Shaping a two-helix minibinder against ScpB

A tyrosine, with its broad ring and polar tip, stands out at this site, lying between the two helices of the starting binder amid nonpolar patches and scattered charges. The target is the SMC-Scp complex subunit ScpB from Candidatus Buchananbacteria, and the minibinder has 64 residues.

Target: MPSLRSKIESLLLVSNQPLTVEKLATLTKAEAKGVDAAIRELMADYNQADRGIAVQKSGTKVQMVTSPDNARLVKDFIKAETTGELTRAAVETLTIIAYRGPITRAALEQIRGVNCTIILRNLLIRGLVESADDKKKMQVTYSVTLDFLKYLGLREQSELPDYEKLNSNERFEQLMNQPAPPATAQS

Starting binder: MKKKELKEILLEYLSALYSAMEKPFKKGEDSSDEGEKAFKKIMKKSFKEYIELIIEELEEEEEE

Predicted structure:
């Protein structure tokens, strides 16, 4: 039987953003006090010298991060992946987000027919896209950043060329409502 | 197929977005640094290449 600590460790590893103690409690069906105790144990285990991974807590938000001692190594790795031309997949995804954001990863994957986790991470790191926690929908949504719009000489998303026409495209809505293909493909 | 419909919609979206990238800096242009200009050039190249690829793919599909 996996312990509460083990469950939380797994959730922190796969999450794209910090998780609150309350969210972790809900996901693991445990009490907040137990979640807090498990987080402290994870922090004690990970936040040691000569470890590549740490558990960070800020207020009620918790996330797994790379060690600060490896910051340059990680920065160089990410820079090598984010300073070149955008891949076709990244261009496609960015364009969809530009006109259809705020949009969920599930909707993006339904439209594109492939897993979008790596592509979204690349767009986030490049500063072209940002995520927001939509508490009303209980989902994370993605939108283009102000920096992206600034590069186009625009102040807001609605100033994109043909925004009203393209944001309400009926053909696109039909694609969004189709069943998702199997999500086993990577990249 | 659904891939063809997606390509047609994407071409419309890409072309519109690319047109915004083609516009020169306007009145009130700030002190754009070399990093911003280089980034915009990379974006334009990436979008142009994909637009050209989609057009070629759609033209091949229409002839069948």
């Amino acid at each position: 039987m996996p312990s509460l600590r083990s469950k939380i460790e797994s959730l922190l590893l796969v999450s794209n953003q910090p998780l609150t103690v309350e969210k972790l409690a809900t996901l693991t069906k445990a009490e907040a006090k137990g979640v807090d105790a498990a987080i402290r144990e994870l922090m004690a285990d990970y936040n040691q010298a000569d470890r590549g991974i740490a558990v960070q807590k800020s207020g009620t938000k918790v996330q797994m991060v790379t060690s600060p001692d490896n910051a340059r190594l990680v920065k160089d790795f990410i820079k090598a992946e984010t300073t070149g031309e955008l891949t076709r997949a990244a261009v496609e995804t960015l364009t969809i987000i530009a006109y259809r954001g705020p949009i969920t990863r599930a909707a993006l994957e339904q439209i594109r027919g492939v897993n979008c986790t790596i592509i979204l991470r690349n767009l986030l790191i490049r500063g072209l896209v940002e995520s927001a926690d939509d508490k009303k929908k209980m989902q994370v949504t993605y939108s283009v950043t102000l920096d992206f719009l600034k590069y186009l000489g625009l102040r807001e998303q609605s100033e994109l060329p043909d925004y009203e026409k393209l944001n309400s495209n009926e053909r696109f809505e039909q694609l969004m409502n189709q069943p998702a293909p199997p999500a086993t493909a990577q990249s | 197929m659904k891939k063809k419909e997606l390509k047609e919609i994407l071409l419309e979206y890409l072309s519109a977005l690319y047109s915004a990238m083609e516009k020169p800096f306007k009145k009130g242009e700030d002190s754009s640094d070399e990093g911003e200009k280089a980034f915009k050039k990379i974006m334009k190249k990436s979008f142009k290449e994909y637009i050209e690829l989609i057009i070629e793919e759609l033209e091949e599909e229409e002839e069948e």

Every structure and binding outcome here is computed, and none is measured. That tyrosine is the target's Tyr151, which meets binder Glu36 and Phe39. Each round modifies the best design so far, called the parent. Substituted residues always belong to the binder, and the partners they touch belong to the target.

Round 1 makes p.Leu10Ile and p.Leu17Arg in helix 1, where Leu10 rests against Glu92 and Ile96, and Leu17 against Thr95, Tyr99 and Phe148. In this binder, the pair sharply reduces predicted binding. No reliable bound arrangement emerges. Burying a charge among aromatic rings is a plausible cause, though isoleucine's branching may also fit poorly.

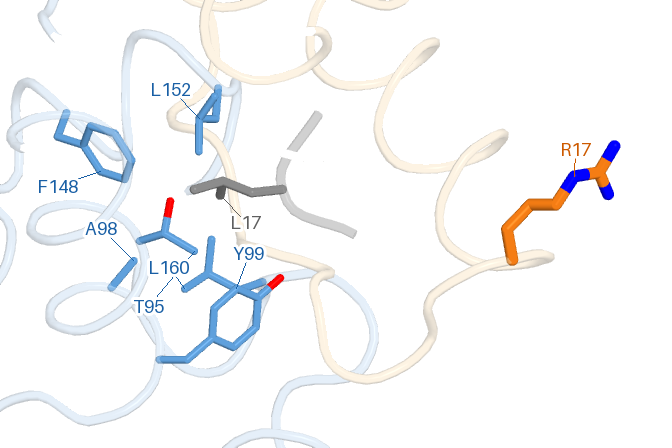
Binder p.Leu17Arg, overlaid on the parent's pose near target Thr95, Tyr99 and Phe148, with the old side chain gray, the new one orange and target residues blue. These views use one predicted model apiece and draw its polar contacts as dashes; a bond that most other predictions lack is treated as absent in the text.

Round 2 combines p.Glu5Asp and p.Leu14Phe in helix 1 with p.Leu53Asn in helix 2. Glu5 grazes Arg171 and Leu175, Leu14 contacts Thr95, and Leu53 contacts Arg88. Given these substitutions, the binder will likely bind much worse. Its placement becomes uncertain. The phenyl ring may crowd the target, while aspartate and asparagine both tend to weaken helices.

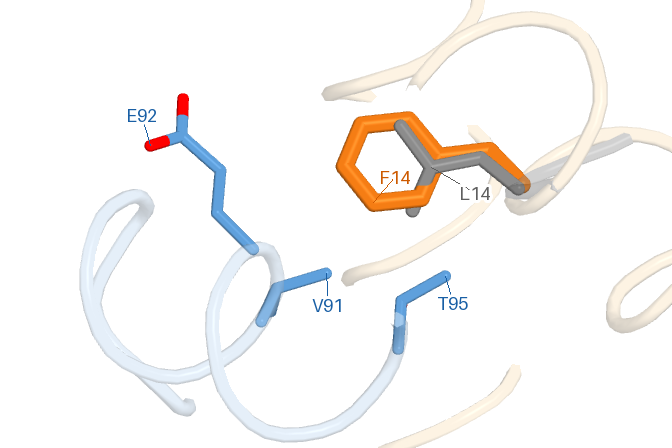
Binder p.Leu14Phe beside target Val91, Glu92 and Thr95.

Round 3 tries p.Phe39Met and p.Lys40Arg in helix 2. Phe39 lies against Leu128 and Tyr151, while Lys40 only brushes Tyr151. This form is predicted to perform better than the parent, and replaces it. Met39 keeps both partners, and Arg40 now leans on Tyr151. Elsewhere, binder Leu14 gains Val91 and binder Lys7 nears the like-charged Arg88, while binder Lys2 and Leu53 lose their links to Gln178 and Arg88. Flexible methionine and arginine's flat tip may fit better around the tyrosine, but their contributions cannot be separated.

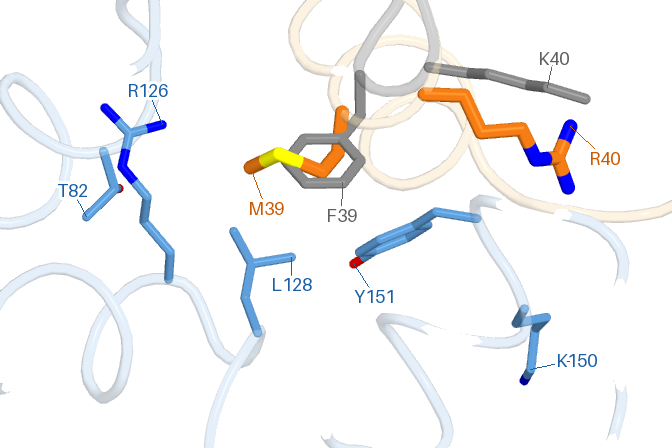
Binder p.Phe39Met and p.Lys40Arg near target Leu128 and Tyr151.

Round 4 introduces p.Met21Arg in helix 1 and p.Ser46Tyr and p.Glu57Asp in helix 2. Met21 contacts Leu152, Ser46 nestles against Leu86 and hydrogen-bonds to its backbone, and Glu57 forms a salt bridge with Arg88. Predicted binding afterward is far weaker, with no trustworthy pose. Tyrosine may be too large for serine's spot, although a charge beside Leu152 or a shortened acid could also hurt.

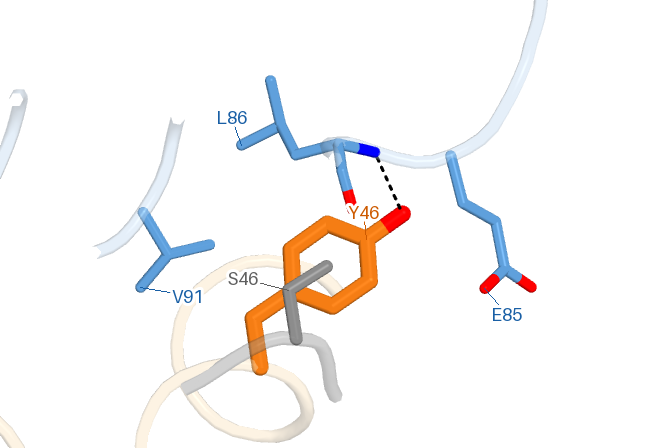
Binder p.Ser46Tyr beside target Glu85, Leu86 and Val91.

Round 5 brings p.Lys2Leu and p.Tyr13Met in helix 1, plus p.Ile55Lys in helix 2. Lys2 skims Leu175, and Ile55 has no lasting partner. Tyr13 touches Thr95, Tyr99, Arg100, Leu166 and Phe172, and hydrogen-bonds to the Leu166 backbone. The trio boosts predicted binding and is carried forward. Leu2 meets Gln178, Lys55 stays clear of the target, and Met13 keeps the packing apart from Arg100 but loses the hydrogen bond. Methionine may adapt better to this largely nonpolar pocket, or lysine may suit an exposed position.

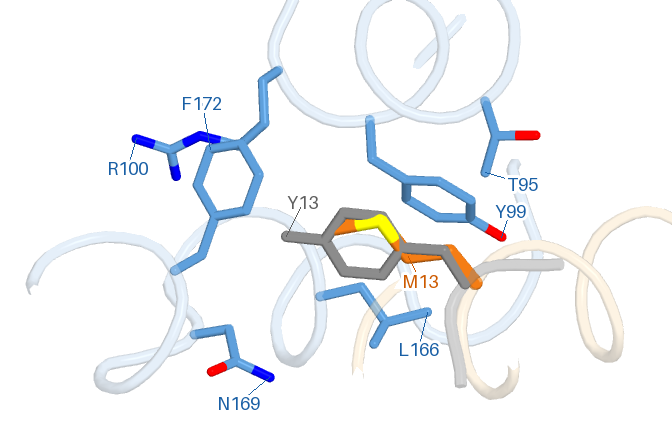
Binder p.Tyr13Met among target Thr95, Tyr99, Leu166 and Phe172.

Round 6 tests p.Ala16Phe in helix 1 with p.Lys45Met and p.Glu57Arg in helix 2. Ala16 sits on Pro161, while Lys45 and Glu57 form salt bridges with Glu85 and Arg88, respectively. With these, the binder is expected to bind much worse. It finds no convincing position on the target. Repulsion between the new arginine and Arg88 is one suspect, and the rigid ring beside Pro161 is another.

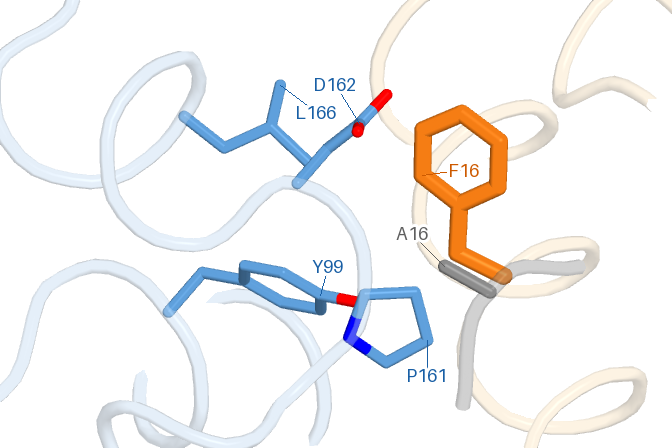
Binder p.Ala16Phe near target Tyr99, Pro161 and Asp162.

Round 7 makes p.Leu14Ala in helix 1 and p.Tyr50Thr in helix 2. Leu14 contacts Val91, and Tyr50 covers Arg88, Val91 and Glu92, hydrogen-bonding to the last. The modelled form outperforms the parent and takes its place. Ala14 just reaches Thr95, and Thr50 retains Arg88 and Val91. Binder Arg40 trades packing on Tyr151 for a hydrogen bond to its backbone, and binder Glu12 loses a salt bridge to Arg171. Less bulk may let the helices settle more comfortably, which fits the result with Phe14.

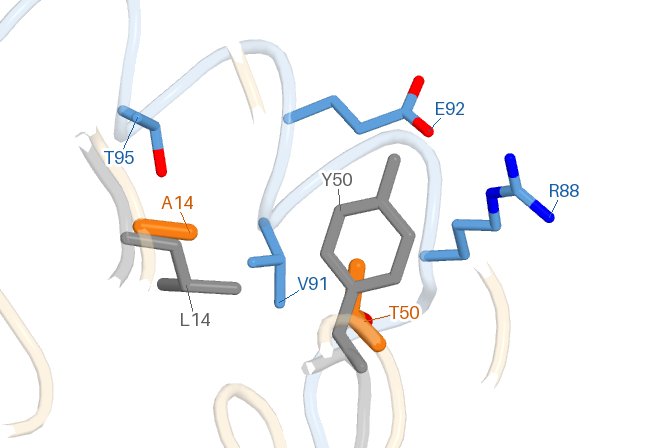
Binder p.Tyr50Thr and p.Leu14Ala facing target Arg88, Val91, Glu92 and Thr95.

Round 8 pairs p.Leu2Arg and p.Ile9Leu in helix 1. Leu2 now only grazes Leu175, while Ile9 lies on Arg171 and Phe172. Computed binding is about the same, so the parent stays. Arg2 finds no steady partner, and Leu9 keeps isoleucine's contacts, suggesting that either shape fits.

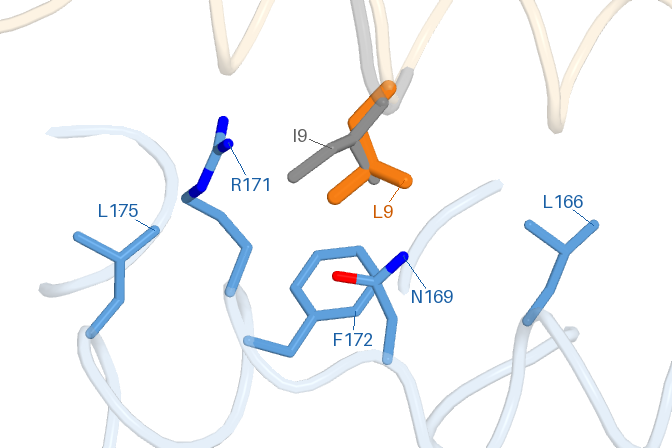
Binder p.Ile9Leu beside target Arg171 and Phe172.

Round 9 joins p.Leu2Arg to p.Glu5Ile, again in helix 1. Leu2 is marginal, while Glu5 touches Leu175 and forms a salt bridge with Arg171. The pair does not appreciably alter predicted binding and is set aside. Arg2 contacts Leu175 and hydrogen-bonds to its backbone and that of Gln110, while Ile5 keeps only Leu175. Binder Arg40 reverts to packing on Tyr151. The new bonds may offset the lost bridge, or neither may matter much.

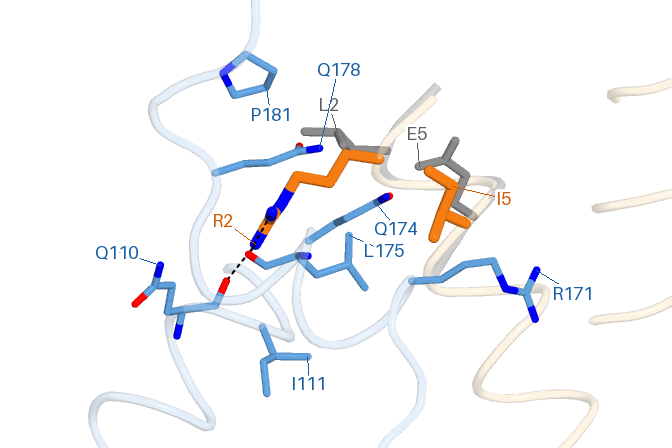
Binder p.Leu2Arg and p.Glu5Ile near target Gln110, Arg171 and Leu175.

Round 10 combines p.Ile9Leu, at the Arg171 and Phe172 patch, with p.Ile42Ala in helix 2, where isoleucine contacts Thr83 and Glu85. The binder will likely bind no differently, and the parent remains. Leu9 keeps its partners, Ala42 merely brushes the Thr83 to Glu85 loop, and binder Met39 gains Arg126. Bulk at position 42 appears dispensable.

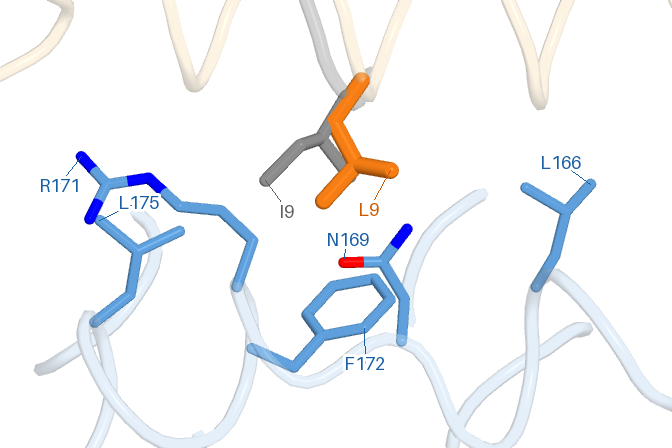
Binder p.Ile9Leu among target Arg171, Phe172 and Leu175.

Round 11 applies p.Leu2Arg and p.Glu22Asp in helix 1. Leu2 skims Leu175, and Glu22 has no regular partner. This form is predicted to perform on a par with the parent, which stays. Arg2 rests on Leu175 and hydrogen-bonds to Gln178 and the Gln110 backbone, while Asp22 remains unengaged. Such exposed bonds probably gain little over bonds to water.

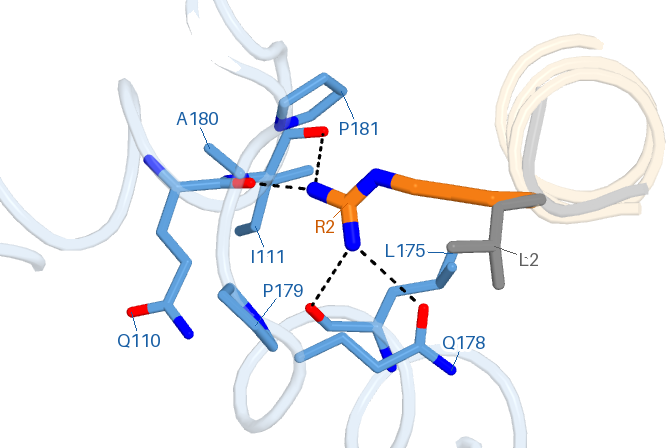
Binder p.Leu2Arg near target Gln110, Leu175 and Gln178.

Round 12 takes p.Leu2Arg and p.Ala16Leu in helix 1 with p.Glu49Lys in helix 2. Leu2 grazes Leu175, Ala16 touches Pro161, and Glu49 sits near the like-charged Glu85. Predicted binding is essentially unchanged, and nothing is kept. Arg2 repeats its round 11 contacts, Leu16 adds Asp162, and Lys49 forms a salt bridge with Glu85. Binder Glu12 and Ala20 lose Leu166 and Pro161, respectively, which may cancel those gains.

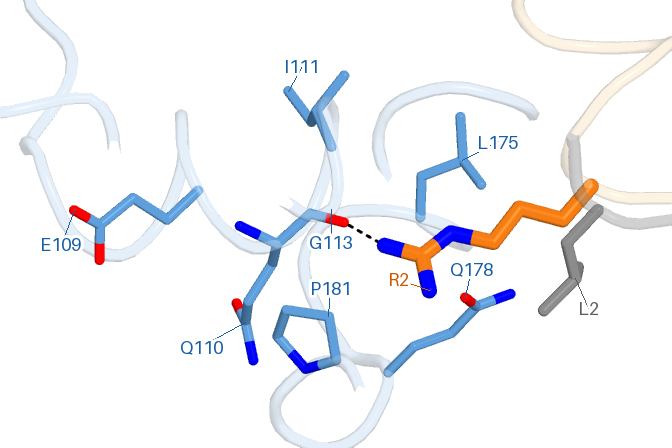
Binder p.Leu2Arg beside target Gln110, Leu175 and Gln178.

Round 13 makes p.Ile9Val in helix 1 and p.Phe25Trp in the connecting loop. Ile9 contacts Arg171 and Phe172, and Phe25 contacts Tyr151. The pair leaves modelled binding much as it is, so the parent stands. Val9 keeps its partners and adds Asn169, while Trp25 still meets Tyr151. Both positions seem to accept some variation in size.

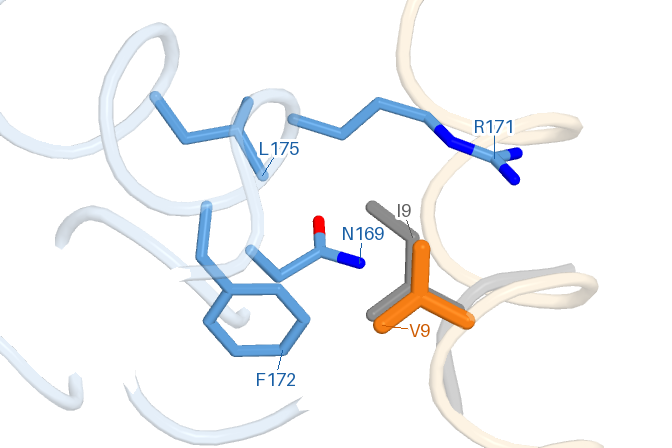
Binder p.Ile9Val near target Asn169, Arg171 and Phe172.

Round 14 tries p.Leu2Arg and p.Ala16Arg, replacing helix 1 residues that skim Leu175 and sit on Pro161. The binder is expected to bind about as well as the parent, which is retained. Arg2 touches Leu175 and Pro179. Arg16 keeps Pro161 and forms a salt bridge with Asp162, but approaches the positive Lys165, so attraction and repulsion may balance.

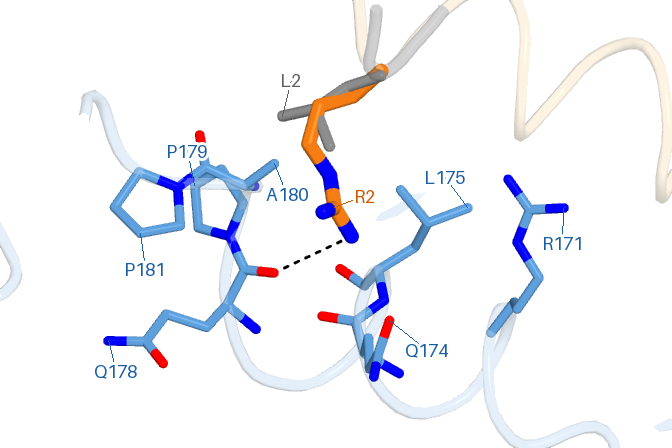
Binder p.Leu2Arg near target Leu175, Gln178 and Pro179.

Round 15 introduces p.Glu36Lys and p.Met39Trp in helix 2. Glu36 touches Lys150 and Tyr151, forming a salt bridge with the lysine, while Met39 contacts Leu128 and Tyr151. The form is predicted to match the parent and is not adopted. Lys36 keeps the packing without the bridge, and Trp39 adds Phe148 and Leu152. Binder Leu17 gains Ala98, and binder Arg40 bonds to the Leu152 backbone, but binder Met43 exchanges Phe148 and Tyr151 for Leu86. Tryptophan seems largely to take over its neighbor's job.

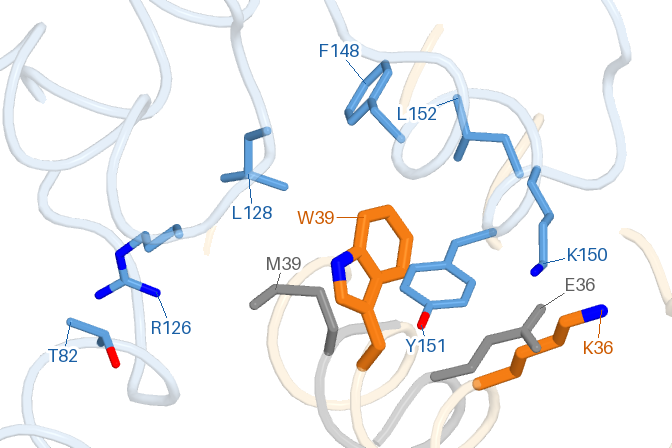
Binder p.Met39Trp and p.Glu36Lys near target Leu128, Phe148, Lys150 and Tyr151.

Round 16 groups p.Leu2Thr, p.Lys3Leu and p.Leu17Val in helix 1. Leu2 brushes Leu175, Lys3 has no stable partner, and Leu17 contacts Thr95 and Tyr99. Computed binding is about the same, and the parent stays. Thr2 and Leu3 hold nothing, while Val17 touches Tyr99 and Leu152. Binder Met1 gains Arg171 and Phe172 as binder Leu6 loses Ile111 and Leu175. Valine presumably works because it keeps position 17 nonpolar.

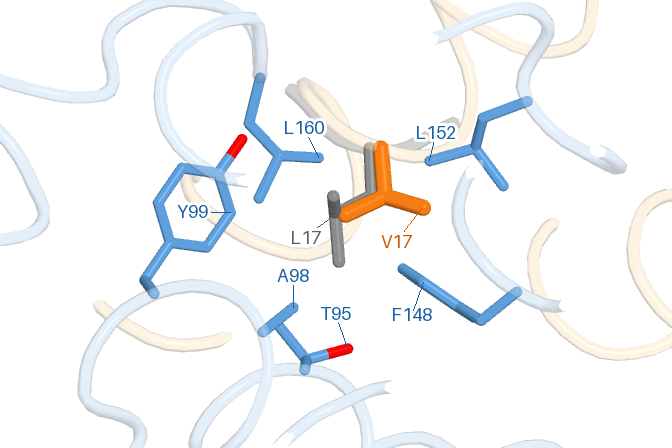
Binder p.Leu17Val among target Thr95, Tyr99 and Leu152.

Round 17 makes p.Leu2Met and p.Met13Gln in helix 1 and p.Lys45Glu in helix 2. Leu2 grazes Leu175, Met13 sits among Thr95, Tyr99, Leu166 and Phe172, and Lys45 pairs with Glu85. The trio barely alters predicted binding and is not kept. Met2 touches Glu92, Gln13 retains the pocket and hydrogen-bonds to the Leu166 backbone, and Glu45 faces a like charge. Binder Leu10, Phe25 and Ile42 gain Thr95, Gly153 and Gly84, respectively. The Glu85 bridge looks expendable, unless those gains conceal its loss.

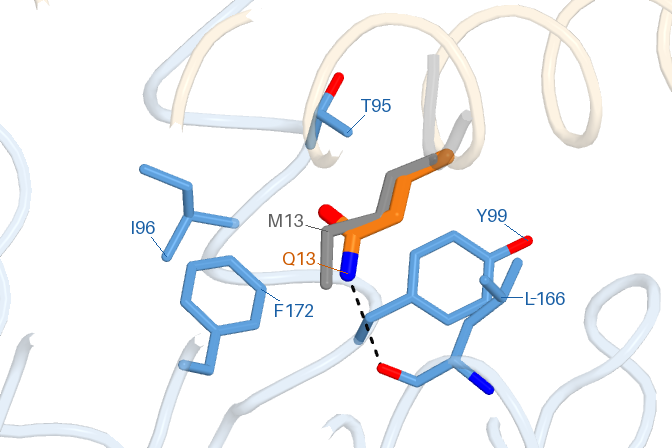
Binder p.Met13Gln among target Thr95, Tyr99, Leu166 and Phe172.

The best design overall comes from round 7, with a confidently modelled interface and far better predicted binding than the start. It carries p.Lys2Leu, p.Tyr13Met, p.Leu14Ala, p.Phe39Met, p.Lys40Arg, p.Tyr50Thr and p.Ile55Lys.

Final binder: MLKKELKEILLEMASALYSAMEKPFKKGEDSSDEGEKAMRKIMKKSFKETIELIKEELEEEEEE

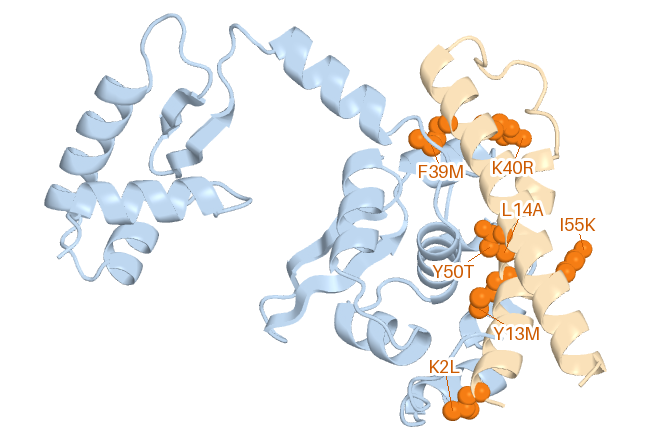
The final complex, with the target pale blue, the binder pale orange and side chains that differ from the start as orange spheres.

The predictions favor a largely nonpolar face on helix 1, with aliphatic residues at binder positions 6, 9, 10 and 17 covering target Ile111, Phe172, Ile96 and Tyr99. Position 13 suits a flexible, uncharged side chain, and Met21 covers target Leu152. Around target Tyr151, they favor binder Met39 and Arg40, supported by Phe25 and Met43. Toward target Leu86 and Val91, they favor small residues at binder positions 14, 46 and 50, with binder Phe47 against target Val91 and Leu94 and binder Glu57 paired with target Arg88.

Extra polar contacts from binder positions 2, 16 and 49 bring no evident predicted gain. The features to avoid are arginine at binder positions 17 and 21, aromatic bulk at 14, 16 and 46, and a shortened or reversed charge at 57. Each appears only alongside other substitutions, so these cautions remain inferences.